User: What surface does this nanobody cover on its target, a bacterial Clp ATPase C-terminal domain-containing protein?

Target: MDELRRHFRPEFLNRIDDVVLFKPLTMPEIERVVDLLTEDLRHRLADRRLDLRLTEAARRHIADQGFDPVYGARPLRRFIQREVETRIGRALLAGDIADGSTVTADAEAGHLTIHIAEPAAAAPHAPH

Starting nanobody: QVQLVESGGGLVQAGGSLRLSCAASGRTSSALTMGWFRQAPGKERESVAAIFTLGGSTHYADSVKGRFTISRDNSKNTVYLQMNSLKPEDTAVYYCAASLLPYTVAPDDMDYWGQGTQVTVSS

Predicted structure:
């Protein structure tokens, strides 16, 4: 924690050449980052035959977590990894997710929630 | 999947020039940061130059500022590094990299890496 804070510079214009962003991203820019990170995750999960969906509440909740005036959008990636990817990974290891399942990220009471629904399509596709 | 392909490396005498190209395809074409890193034998990989989608700005390491120019051709999804006034200390493997995060030059933030191209600058 303290080592990361040592790299922060309040003189943003003097440091723009070095760095991670030092001025706030606007909410539309943060949302664009959320969409790109989510789409990247969706593609990786599709390789495992999982369909990732986010509710608008989840998208907003993730965007609200993703900005830090010291570290920019970097915490957003860590948040998605911890709160979405890791939970899905644990469910896969436990055998709780069938191929073709839909994984829905939603937000309730200030927390991100993960819901897994077996798909109607899990049975119709030939594996070949 | 890595979909960055570097080209343009080679052997050049000190004071010479090279132009590196990095062709991006697939998901790498929507990255918010693209840049060049280099790694000399026995040294850590270091940022050389970056170009940022959101503001259109660029970043250069102090050691190359004024000699190297990064540019982007969006129609070809290609990023270029023009390297002028090359010095023996510029000798390294040069890597193209891309991040979904904006405004970063940290290697740990990069999502995609090319295979690298060797640049050798002789005295």
């Amino acid at each position: 924690m303290d080592e990361l804070r040592r790299h922060f510079r309040p003189e943003f214009l003097n440091r723009i050449d070095d760095v991670v962003l030092f001025k706030p991203l606007t909410m539309p820019e943060i949302e664009r980052v959320v969409d790109l990170l989510t789409e990247d995750l969706r593609h990786r999960l599709a390789d495992r035959r999982l369909d990732l969906r986010l509710t608008e509440a989840a998208r907003r909740h993730i965007a609200d977590q993703g900005f830090d005036p010291v570290y920019g959008a970097r915490p957003l990636r860590r948040f998605i990894q911890r709160e979405v990817e890791t939970r899905i990974g644990r469910a896969l290891l436990a055998g709780d997710i069938a191929d073709g399942s839909t994984v829905t990220a939603d937000a309730e009471a200030g927390h991100l929630t993960i819901h897994i629904a077996e798909p109607a399509a899990a049975a119709p596709h030939a594996p070949h | 999947q890595v979909q960055l392909v570097e080209s343009g490396g080679g052997l050049v005498q000190a004071g010479g020039s090279l132009r590196l190209s990095c062709a991006a395809s697939g998901r790498t074409s929507s990255a918010l940061t693209m840049g060049w890193f280099r790694q000399a034998p026995g040294k850590e990989r270091e940022s050389v130059a970056a170009i940022f989608t959101l503001g259109g700005s660029t970043h250069y390491a102090d050691s190359v500022k004024g000699r190297f120019t990064i540019s982007r051709d969006n129609s070809k999804n290609t990023v270029y590094l023009q390297m002028n006034s090359l010095k023996p200390e510029d000798t390294a493997v040069y890597y193209c990299a891309a991040s979904l995060l904006p405004y970063t030059v940290a290697p740990d933030d990069m999502d995609y890496w090319g295979q690298g191209t060797q640049v050798t600058v002789s005295s």

Reply: It covers a hydrophobic patch of helix and loop, including target L25, V33, L36, L37 and A73, bordered by charged D40, R74 and R77. Numbering runs sequentially along each chain, without an antibody scheme. All structures and binding changes here are computed, not measured.

User: What does Y103R/Y112I do?

Reply: Binder Y103 rests against target L21 and L25, with a backbone hydrogen bond to L21, while binder Y112 hydrogen-bonds to target D40. Predicted binding is much weaker. The pose shifts: R103 meets target F22, L25 and the backbone of K23 and P24, binder F52 and H59 reach F22, and I112 has no lasting partner. The new contacts apparently cannot replace what the tyrosines provide.

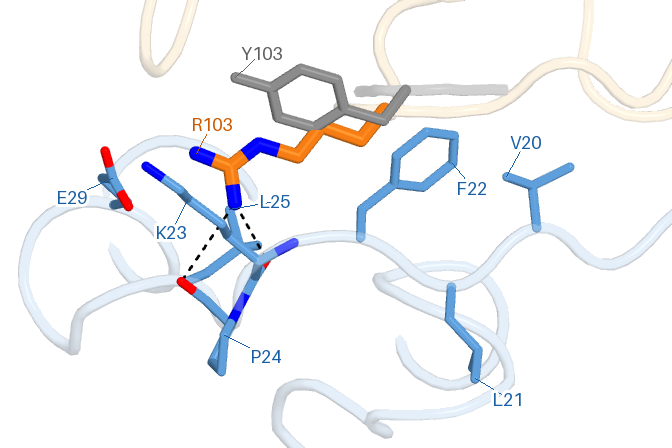
Y103R near target L21, F22 and L25, with the old side chain gray, the new one orange and target residues blue. Only one of the repeated predictions is pictured each time, with dashes for its possible hydrogen bonds; the text follows the consensus of the predictions, so the two can differ.

User: And G55D/D111Y?

Reply: Binder G55 has no steady contact, and D111 forms a salt bridge with target R77. This design comes out ahead in the prediction and becomes the parent. D55 pairs with target K23, Y111 lies against target L37, D40 and R77, and binder D109 gains a salt bridge to R77. Added charge pairing may help, though neither substitution is tested alone.

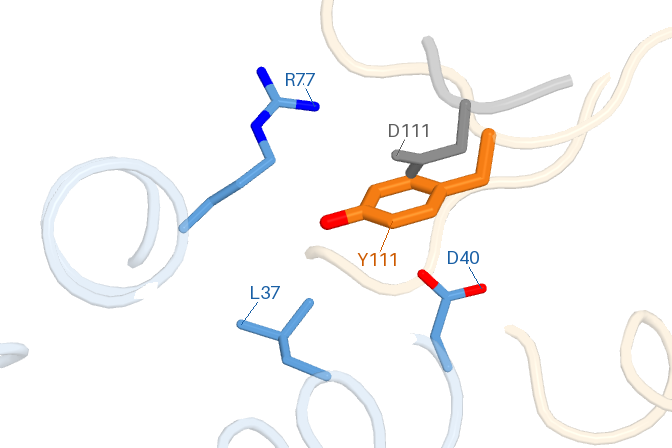
D111Y beside target L37, D40 and R77.

User: How about Y103D/D108S?

Reply: In the parent, Y103 touches target K23 and L25, and D108 makes a backbone hydrogen bond with target R77. The calculation strongly disfavors the pair and yields no reliable pose. A small, charged aspartate probably covers L25 poorly compared with an aromatic ring.

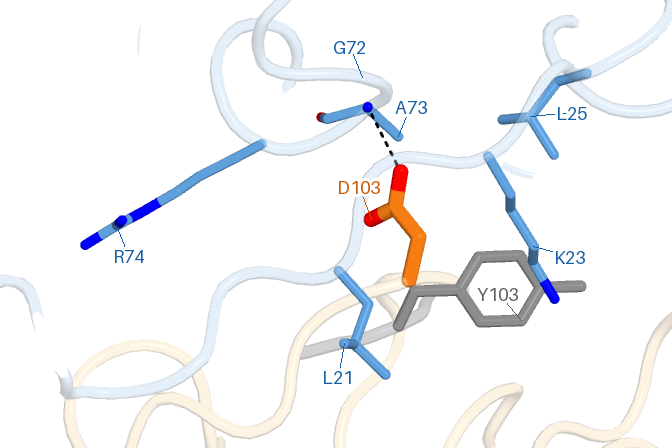
Y103D near target K23 and L25.

User: What happens with L100E/L101I?

Reply: Both CDR3 leucines touch target L37, with L100 also meeting target D40, and L101 target A73 and R77. The modelled interaction gets much weaker. The new contacts are uncertain, but glutamate could repel D40, and isoleucine's earlier branching may fit poorly.

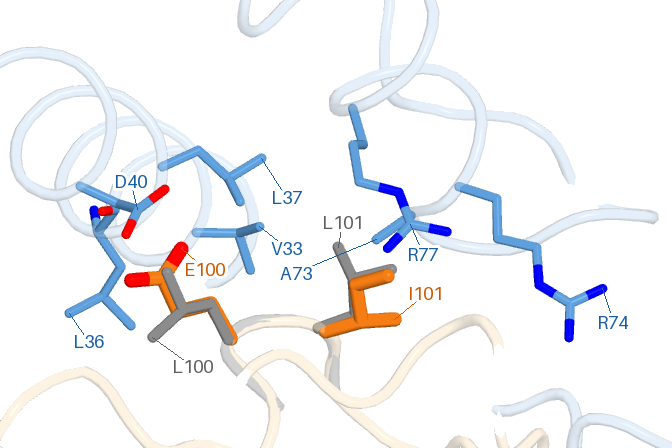
L100E/L101I laid onto the parent's pose, near target L37, D40 and A73.

User: And L100M/L101Y?

Reply: These replace the same leucines over target L37. The predicted effect is strongly negative, with no dependable placement. Both replacements offer nonpolar surface, so shape may matter as well as hydrophobicity.

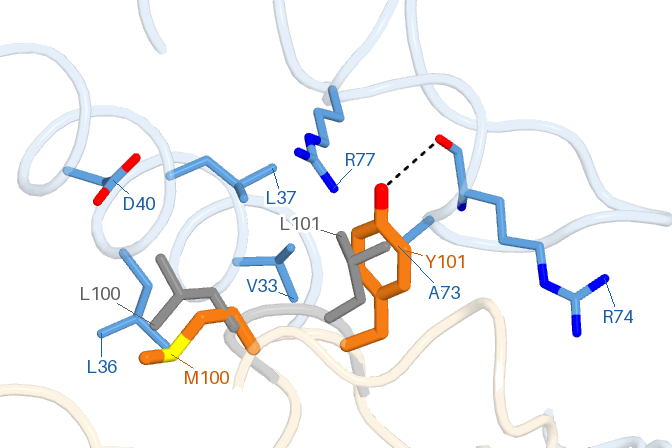
L100M/L101Y among target L37, D40, A73 and R77.

User: What about R27H/L32G in CDR1?

Reply: Binder R27 leans on target H43, and binder L32 on target L36. The design falls far behind in the prediction, and its pose is unresolved. Glycine presumably uncovers L36, while histidine has less reach than arginine.

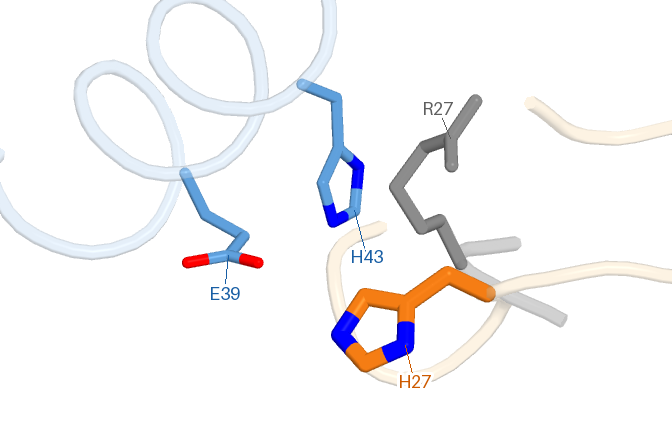
R27H near target E39 and H43.

User: How does L100F/Y112L fare?

Reply: Binder L100 touches target L37 and D40, and binder Y112 hydrogen-bonds to that aspartate. Predicted binding is far weaker. No trustworthy pose emerges, but leucine lacks tyrosine's hydroxyl, and phenylalanine may crowd the helix.

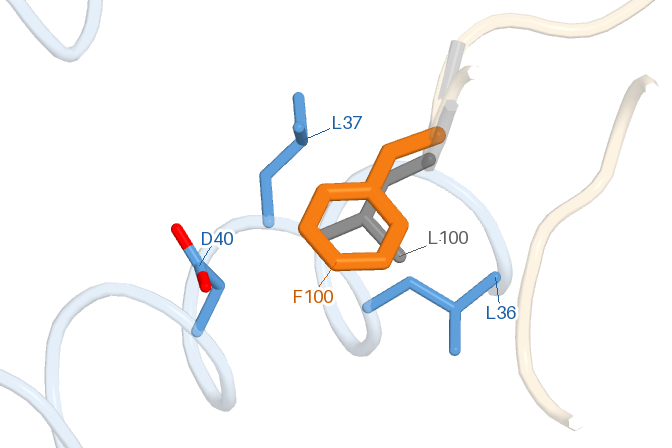
L100F beside target L36, L37 and D40.

User: And L32F/L101S/A106L?

Reply: Binder L32 contacts target L36, L101 sits among target L37, A73 and R77, and A106 grazes target R74. The combination is heavily disfavored by the calculation, leaving its contacts unknown. Serine may leave a hydrophobic space unfilled, though either enlarged side chain could also interfere.

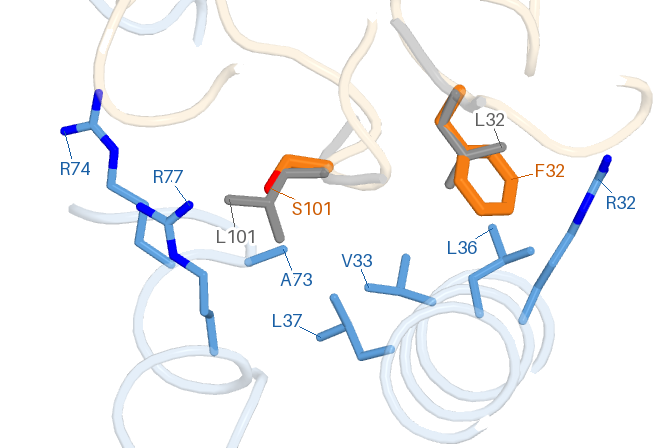
L32F/L101S overlaid on the parent's pose, near target L36, L37 and A73.

User: What does S30Q/P102I give?

Reply: Binder S30 only brushes target L36, whereas P102 nestles against target L25, V33 and A73. The modelled interaction weakens sharply, without a clear pose. Proline's ring may both fit this patch and hold CDR3 in shape.

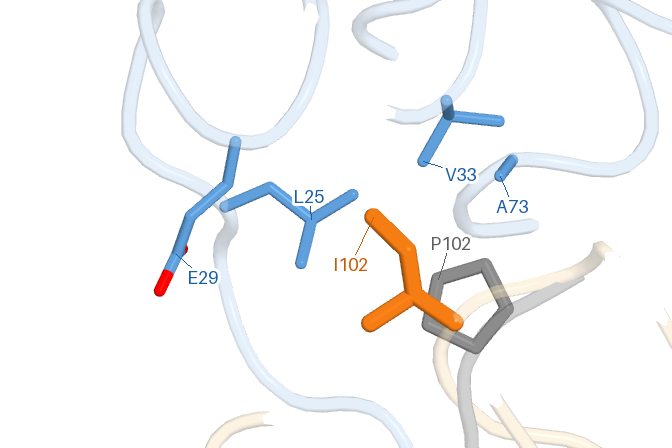
P102I placed on the parent's pose, near target L25, V33 and A73.

User: What about T104D/D109E?

Reply: Binder T104 lightly touches target R74, and D109 forms salt bridges with target R74 and R77. The predicted effect is positive, making this the parent. D104 contacts target F22 and pairs with R74, while E109 rests against R74 and pairs with target R77 and R78. Binder R27 also gains a hydrogen bond to target H43. An extra carboxylate and a longer one plausibly serve the arginine cluster more fully.

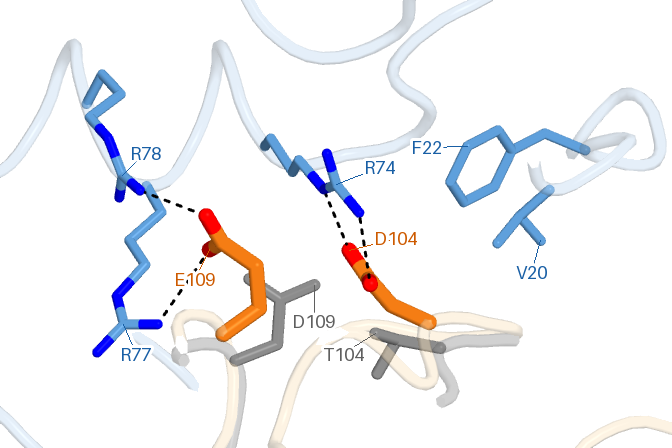
T104D/D109E with target F22, R74, R77 and R78.

User: And L100N/L101W/D108N?

Reply: The parent's two leucines span target L36, L37, D40, A73, R74 and R77, while its D108 just skims R77. Predicted binding is much weaker, and the placement is uncertain. Asparagine may be too polar for this patch, and tryptophan too bulky.

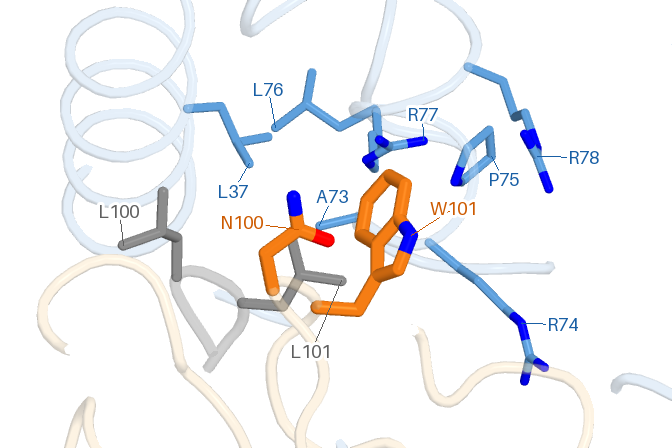
L100N/L101W near target L37, A73, R74 and R77.

User: How does S29A/H59Y/Y111D do?

Reply: Binder S29 and H59 have no consistent partners, while Y111 touches target L37 and hydrogen-bonds to target R77. The calculation favors this design, which becomes the parent. The pose shifts, and D111 regains its salt bridge with R77, despite lying near the like charge of target D40. A29 and Y59 make no steady contact, so the contacts do not clearly explain the gain.

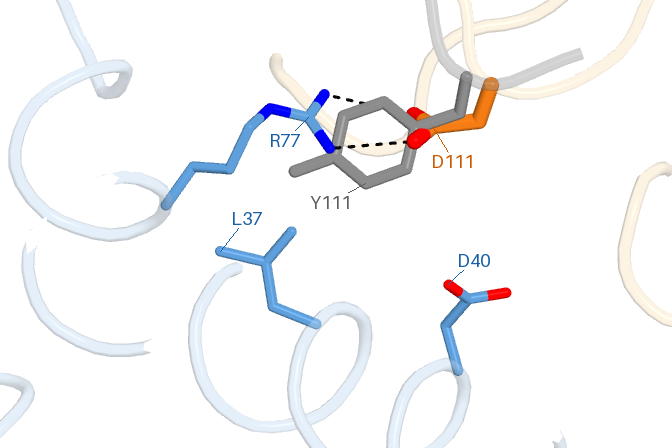
Y111D beside target L37, D40 and R77.

User: What about L100R/L101F?

Reply: Binder L100 still covers target L36, L37 and D40, and L101 target L37, A73, R74 and R77. The design comes out far behind in the prediction, with no settled pose. Arginine could in principle pair with D40, but losing the leucines' fit probably costs more.

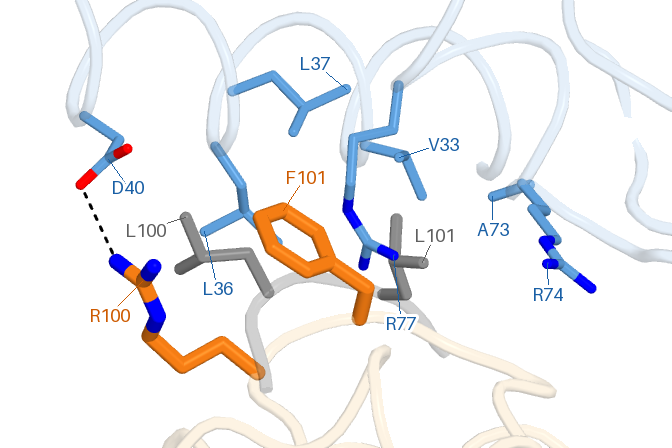
L100R/L101F among target L36, L37, D40 and A73.

User: And L32E/S99E/L100V?

Reply: Binder L32 and L100 share target L36, with L100 extending to target L37 and D40. Binder S99 grazes target R77. The predicted effect is large and negative, and no new contacts can be assigned. A charge beside L36 and a shorter side chain at binder position 100 could both erode hydrophobic packing.

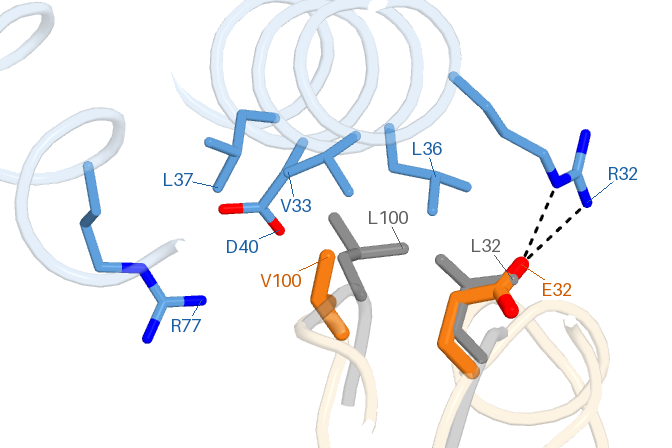
L32E/L100V near target L36, L37 and D40.

User: What does S57K/Y103V do?

Reply: Binder S57 brushes target K23, and Y103 lies across target F22, K23 and L25. The modelled interaction gets far weaker. The pose is unreliable, but valine probably cannot span that loop, and lysine may repel K23.

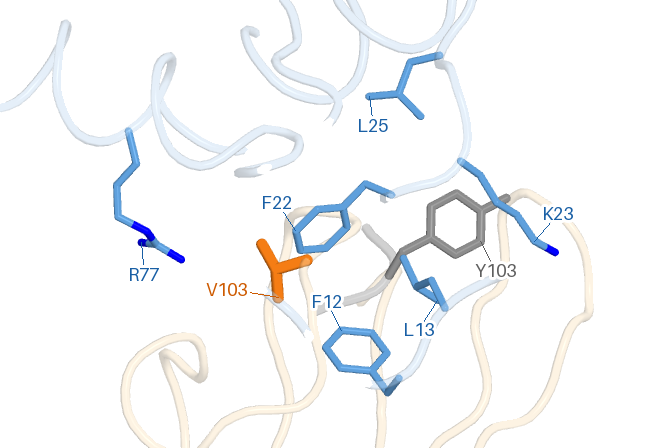
Y103V superimposed on the parent's pose, near target F22, K23 and L25.

User: Which design is best overall?

Reply: The one carrying S29A/G55D/H59Y/T104D/D109E, with position 111 back at its original aspartate. Its predicted binding is much stronger than the starting nanobody's, and its interface is modelled with confidence.

Final nanobody: QVQLVESGGGLVQAGGSLRLSCAASGRTASALTMGWFRQAPGKERESVAAIFTLDGSTYYADSVKGRFTISRDNSKNTVYLQMNSLKPEDTAVYYCAASLLPYDVAPDEMDYWGQGTQVTVSS

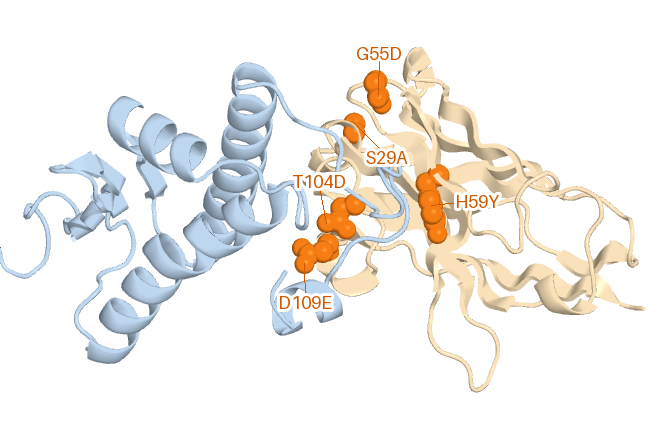
The whole final complex, with the target pale blue, the binder pale orange and side chains that differ from the start as orange spheres.

User: So what does this target want from a binder?

Reply: The predictions favor a closely fitted hydrophobic center. Binder L100 and L101 cover target L37, P102 sits against target L25, V33 and A73, L32 covers target L36, and aromatic Y103 spans target F22, K23 and L25.

Around that center, they favor acidic side chains facing basic ones: binder D55 at target K23, and binder D104, E109 and D111 at target R74 and R77. Position 111 seems more flexible, since tyrosine also appears there in a favored design. Binder R27 and Y112 supply a positive charge and a hydroxyl for target D40.

The calculation disfavors designs that shrink, enlarge, reshape or add charge to the central side chains, or that replace binder Y112. Because every design combines substitutions, these preferences for individual positions remain inferences.